# Editing an antibody Fv against the ribonuclease P protein component

The target was the bacterial ribonuclease P protein component.

Target sequence: MKGFRLEKRRILGGRNEFNEIFNHGRRVSSKHFLLLTQKAEESKFAFTVSRKIGGAVRRNFAKRRLREILRLNQERLPEKIHIILQAKPGFERTNFELLSEEFVVLLKKIKPIN

Starting Fv, numbered sequentially along each chain: VH: DVQLQESGPSLVKPSQTLSLTCSVTGDSDTFDSWSWIRKFPGNRLEYMGYVYSSGRAYYNPSLKSRISITRDTSKNQYYLDLNSVTTEDTATYYCANSDGEYWGQGTLVTVSA VL: DIVLTQSPATLSVTPGNSVSLSCRASQSIIFMLHWYQQKSHESPRLLIKYADERASGIPSRFRGRGRGTRFRLSINSVETEDFGMYFCQQNYDLPYTFGGGTKLEIK

Predicted complex (target, then binder):
């Protein structure tokens, strides 16, 4: 499978997995993202959207953009990690290229620096 | 609510190691990392580095050969060690949570013979 | 290193008037620019995060704006408690850096 596709098996599927990361994961934040991470044996992702963003149409749009941003940056992710990525208020009104650059900066905060 | 306080010597001789402690009280589990910042005479601020709760640390490259930032989770304390100091290291030293929301009161450290 | 250049170095103002402080970055930092206030004998106080988001408890007379390389902090109707030093700070890339500061003083 090409590196541009976010494979279905890489989606966090369980409430227990989600709650474990949400309650005990490493929290890193920026202007439009909240990132929760935990070391794991495989790479899996979940996407959430702040209720403050608005109604279902806006939240679904934000969720699709979150998935696309992560998909385009999969090669920048640490290996063997569970990630919950949340869109914060203002995300839905911000330019996609700007959000993508912000996400790359955010990822530098979770990676080891040599 | 979180409170930070720096402690350590106010006077250090050149070539010695400057060692400071940041003591954190309150709900420290809400924060991911803790930073050391210093302010030189003349109002110049320098971000020295930071440490995550995991113990992973990041240092300003200008200091990397001399600096160590560590944590003792059982005491909720964060430590700065700066080796081989000179008079140019005279500054007020602050600890803060890395987002800058909470700061200690600062401690003046003078490096003098 | 990313250099933040603040201007003016000193700004004299009569209370009640409005001012604008400048911070210029040597490269794009998108909106990863934060503003601090430091009064005499106090620790720095976070005012604005991410260029335009007021920190908790910060009065609405403080307003940040900017993106890329050019940022401004506005203080509408300056109050006597506002006098002191103002610093911008970037966390776009390591090492994180501060500007040289702007002193806001009574005219």

However plausible, the structures and binding effects described here are predictions, not measurements.

## Heavy R56L, light D52N and N91S

Light D52 formed a salt bridge with target K31. Heavy R56 only grazed target P112, as light N91 did target V105 and K109. In silico, this variant's affinity fell far below that of the parent sequence, here the starting Fv.

No reliable binding pose emerged, and the edits were dropped. Removing the charge opposite K31 may have contributed.

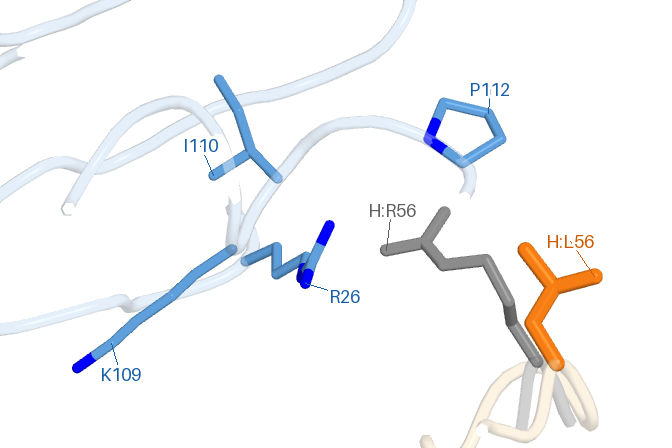
Heavy R56L overlaid on the parent pose near target R26 and P112, with the old side chain gray, the new orange and target residues blue. Dashes in these pictures mark polar contacts in a single prediction; the description keeps to bonds found in a majority of the models.

## Light I30R, D52E and L94Y

Light I30 rested against target L98, E101 and E102, light D52 paired with target K31, and light L94 had no stable contact. With these edits, affinity was predicted to decrease sharply.

The variant could not be placed with confidence and was discarded. Arginine near two glutamates might look attractive, but its effect could not be separated from the other edits.

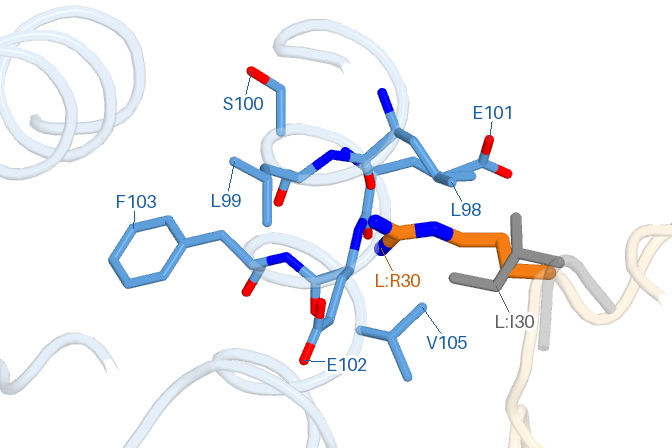
Light I30R overlaid on the parent pose beside target L98, E101 and E102.

## Heavy R56D, light I30L and Y92F

Heavy R56 brushed target P112, and light I30 contacted target L98, E101 and E102. Light Y92 hydrogen-bonded to target E101 and leaned on V105. Binding was expected to be stronger than the parent's, and this variant became the parent sequence.

The pose shifted. Heavy D56 formed a salt bridge with target R26, and heavy Y52 reached target V28. Light L30 retained target E101, while light F92 retained target V105. Reversing a positive charge near R26 probably helped, although the three edits came together.

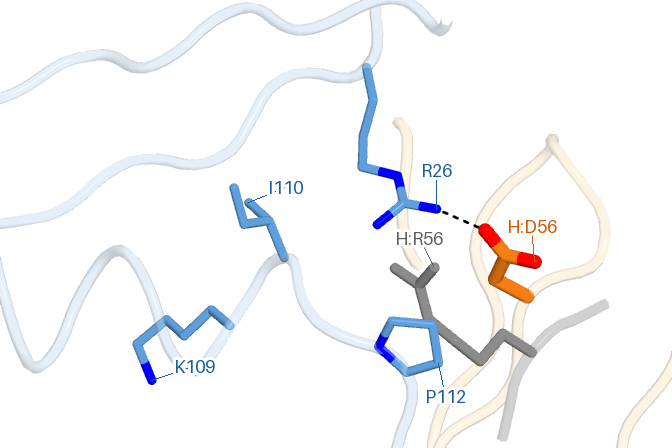
Heavy R56D with target R26, K109 and P112.

## Light Y50N

Light Y50 lay against target S30 and K31, hydrogen-bonded to the S29 backbone, and used its own backbone to bond with K31. The variant's computed affinity was on par with the parent's, and tyrosine was retained.

Asparagine preserved both interactions with K31, suggesting that the ring's other contacts added little.

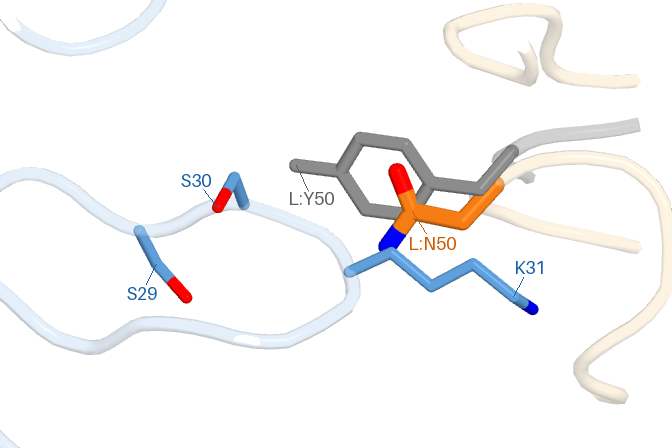
Light Y50N beside target S29, S30 and K31.

## Heavy Y52W, light F31L and D52I

Heavy Y52 touched target R26 and V28 and hydrogen-bonded to the K109 backbone. Light F31 nestled among target K31, H32, L98 and E102, while light D52 paired with target K31. These edits were predicted to lower affinity greatly.

No dependable complex was found, so the parent sequence stood. Crowding, reduced packing or the missing salt bridge could each have mattered.

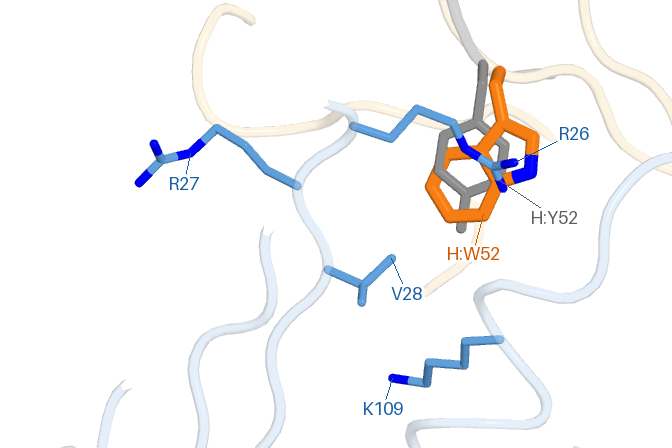
Heavy Y52W with target R26, V28 and K109.

## Heavy D56V

Heavy D56 lay against target R26 in a salt bridge. For the valine variant, binding was expected to be weaker, so aspartate stayed.

Valine made no lasting contact, while heavy Y52 gained a hydrogen bond to target R26 and lost V28. This single edit supported the inference that the negative charge was useful.

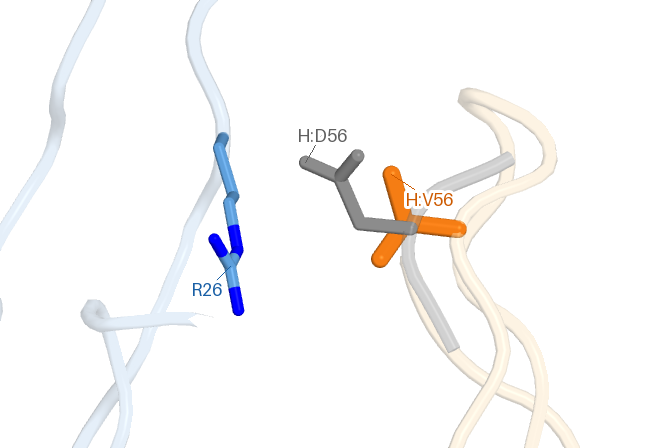
Heavy D56V beside target R26.

## Heavy Y52E

Heavy Y52 contacted target R26, V28 and the K109 backbone. In silico, affinity declined steeply, and the edit was rejected.

Glutamate formed a salt bridge with R26 but gave up the ring's packing and hydrogen bond. Complementary charge apparently could not replace tyrosine's fit.

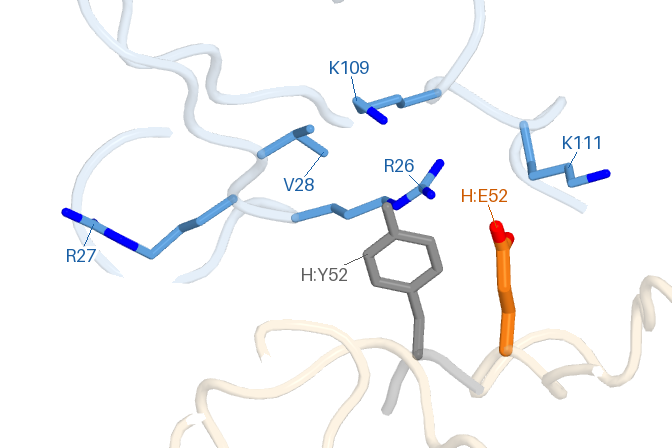
Heavy Y52E among target R26, V28 and K109.

## Heavy D32W, light F31M, Y50E and E53Y

Heavy D32 skimmed target R26 and R27, and light E53 grazed target K31. Light F31 contacted target K31, H32, L98 and E102, while light Y50 engaged target S29 through K31. Affinity was predicted to drop substantially.

The variant lacked a credible pose and was set aside, leaving no contacts to explain the loss.

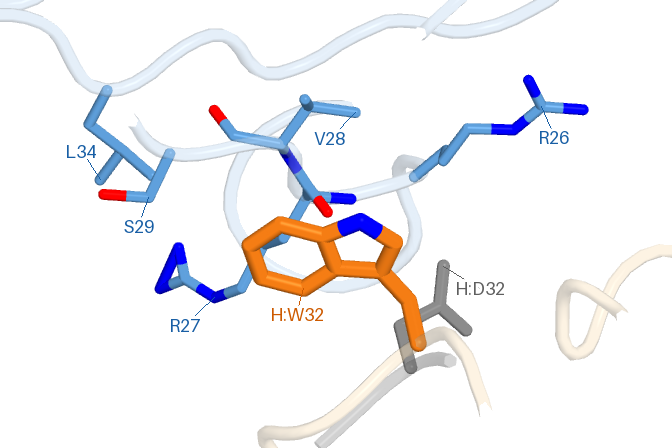
Heavy D32W overlaid on the parent pose near target R26 and R27.

## Heavy Y50H and Y58W, light F31Y and Y50L

Heavy Y50 brushed target K109, and heavy Y58 covered target K111 through I113. Light F31 touched target K31, H32, L98 and E102, and light Y50 engaged target S29 through K31. Binding was expected to be much weaker, so the parent sequence was kept.

Heavy H50 had no stable contact, heavy W58 kept only target I113, and light L50 made no hydrogen bonds to the target. Light Y31 bonded to target E102 but lost H32 and L98. Target R26 exchanged its salt bridge to heavy D56 for one to heavy D32 and bonded to heavy Y52. The new polar contacts seemingly failed to offset the losses.

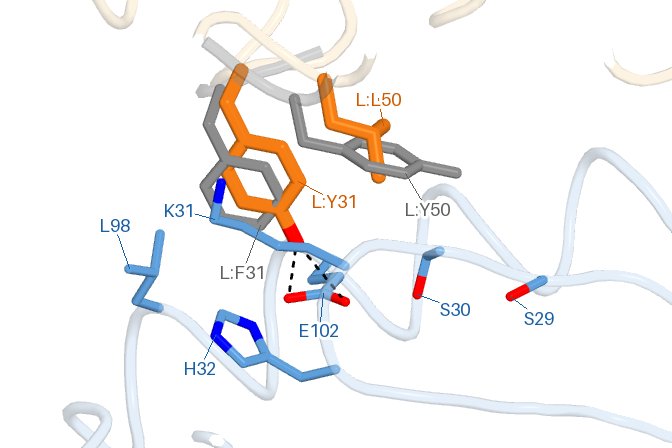
Light F31Y and Y50L with target S29, K31, L98 and E102.

## Light L30A

Light L30 rested on target E101. Modelled affinity declined relative to the parent, and leucine stayed.

Alanine merely grazed target V105. Light F31 also lost target L98, light Y50 its bond to target S29, and heavy Y52 its contact with target V28. A larger aliphatic side chain probably helped seat the wider interface.

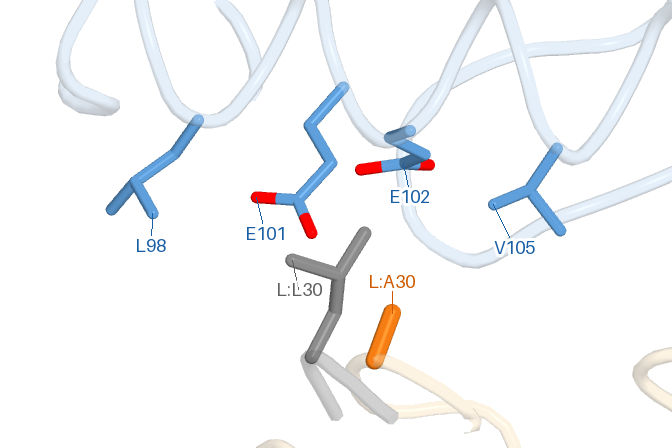
Light L30A near target L98, E101 and V105.

## Heavy T30P

Heavy T30 made only marginal contact with target R27. With proline, affinity was predicted to increase, and the edit entered the parent sequence.

Proline had no steady contact itself. However, heavy D29 gained a salt bridge with target R27 and heavy F31 reached target F22 and N23, while heavy Y52 lost target V28. Proline restricts the backbone and may have shaped CDR-H1 to present its neighbors better.

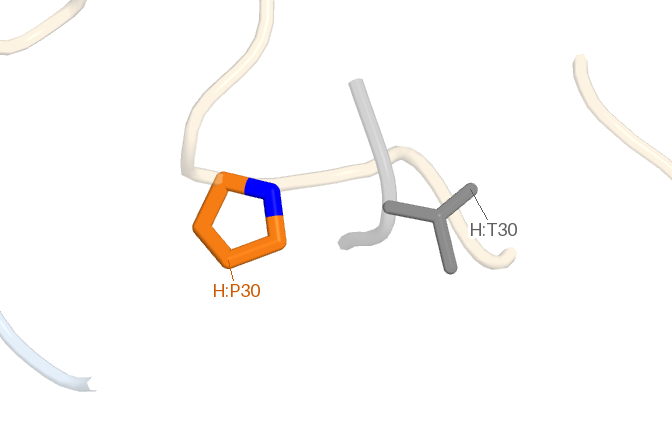
Heavy T30P with the old binder overlaid on the new pose and no target residue close enough to draw.

## Heavy F31N and S33A, light N91T and L94R

Heavy F31 contacted target F22 through G25, R27 and L36, while heavy S33 had no stable partner. The light N91 backbone bonded to target K109, and light L94 touched target I113. Binding was expected to be stronger, and all four edits were carried forward.

Heavy N31 hydrogen-bonded to the backbones of target F22 and G25 and preserved a backbone bond with R27. Heavy A33 remained unengaged. Light T91 added a side-chain bond to target K109, and light R94 bonded to the target K108 backbone. These added hydrogen bonds plausibly helped, though no edit was isolated.

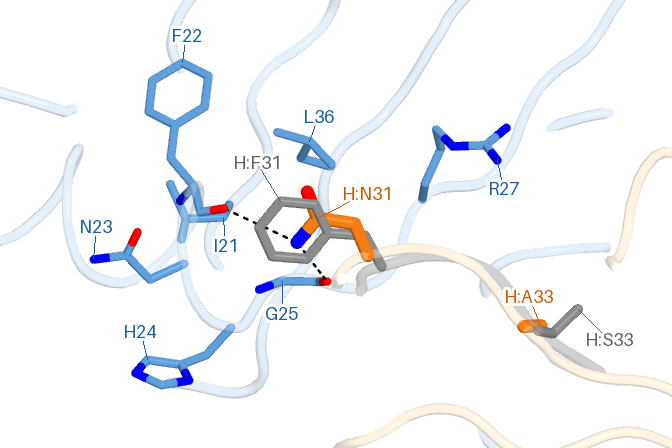
Heavy F31N and S33A with target F22, G25, R27 and L36.

## Light F92D

Light F92 leaned on target V105. In silico, the variant's affinity roughly matched the parent's, and phenylalanine was kept.

Aspartate instead formed a salt bridge and a backbone hydrogen bond with target K108, apparently an even trade.

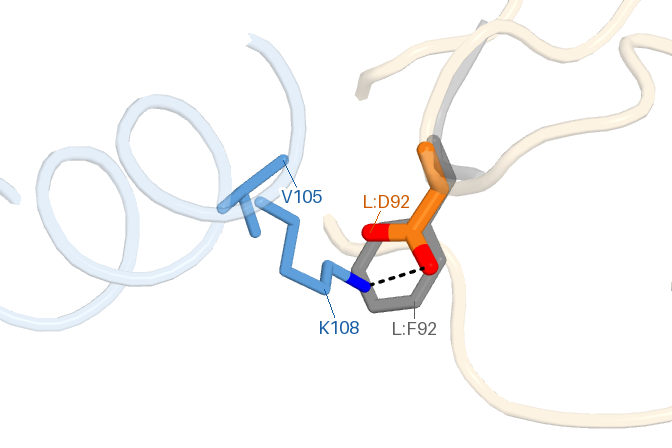
Light F92D with target V105 and K108.

## Heavy D32T, Y52L, Y59I and S98R

Heavy D32 formed a salt bridge with target R27, and heavy Y52 contacted target R26 and the R27 backbone. Heavy Y59 and S98 grazed target N114 and R27, respectively. Affinity was predicted to decrease greatly, and the edits were dropped.

Heavy T32 and I59 lacked stable contacts, and heavy L52 touched target R26 and I113 without hydrogen bonding. Heavy R98 brought positive charge near target R26, and heavy N31 lost part of its hold. Repulsion and lost polar contacts probably combined.

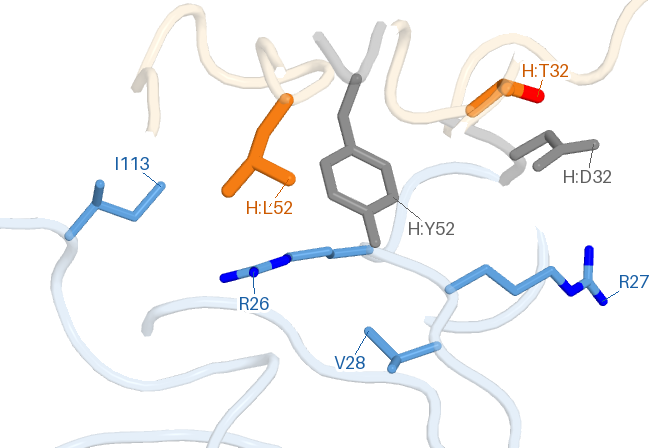
Heavy Y52L and D32T with target R26, R27 and I113.

## Heavy N31F and D56R, light T91N and R94L

These edits restored starting residues. Heavy N31 had bonded to the target backbone at F22, G25 and R27, and heavy D56 had paired with target R26 and K39. Light T91 and R94 had bonded to target K109 and K108, respectively. Binding was expected to be far weaker, so the parent sequence stood.

No trustworthy pose emerged. Lost hydrogen bonds and an arginine facing basic residues were plausible causes.

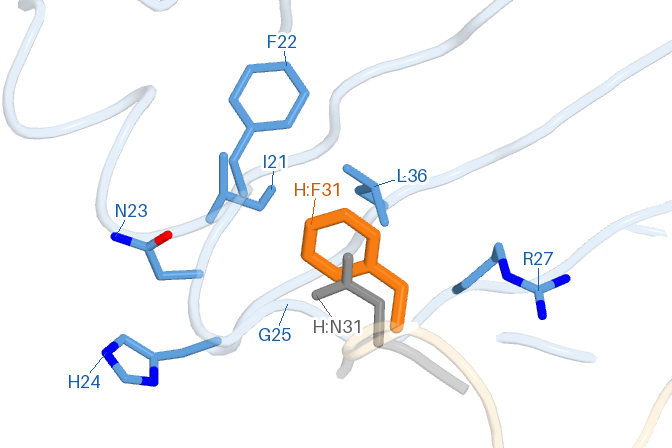
Heavy N31F overlaid on the parent pose near target F22, G25 and R27.

## The resulting design

The best design carried heavy T30P, F31N, S33A and R56D with light I30L, N91T, Y92F and L94R. It had a confidently modelled interface and was predicted to bind far better than the start.

Final sequence: VH: DVQLQESGPSLVKPSQTLSLTCSVTGDSDPNDAWSWIRKFPGNRLEYMGYVYSSGDAYYNPSLKSRISITRDTSKNQYYLDLNSVTTEDTATYYCANSDGEYWGQGTLVTVSA VL: DIVLTQSPATLSVTPGNSVSLSCRASQSILFMLHWYQQKSHESPRLLIKYADERASGIPSRFRGRGRGTRFRLSINSVETEDFGMYFCQQTFDRPYTFGGGTKLEIK

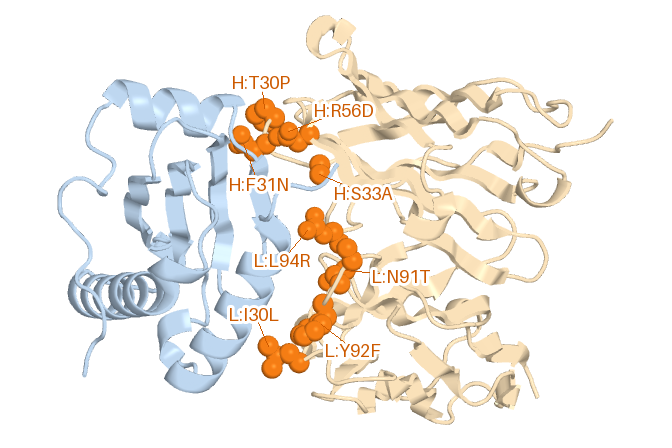
The final complex, with the target pale blue, the binder pale orange and changed side chains as orange spheres.

## What this target wants from a binder

The predictions favored acidic side chains facing the target's basic residues: heavy D29, D32 and D99 at target R27, heavy D56 at target R26 and K39, and light D52 at target K31. They also favored proline at heavy 30 and, as a group, hydrogen-bonding side chains at heavy 31, light 91 and light 94.

The preferred packing came from tyrosine at heavy 52 against target R26, heavy Y58 against target I113, and bulky hydrophobic residues at light 30 and 31 against the target helix around L98 and E102. Light 50 tolerated asparagine, and light 92 aspartate.

The predictions argued against shrinking light 30 to alanine, removing the charge at heavy 56, or trading heavy Y52 for a salt bridge. Less directly, they also discouraged positive charge near target R26.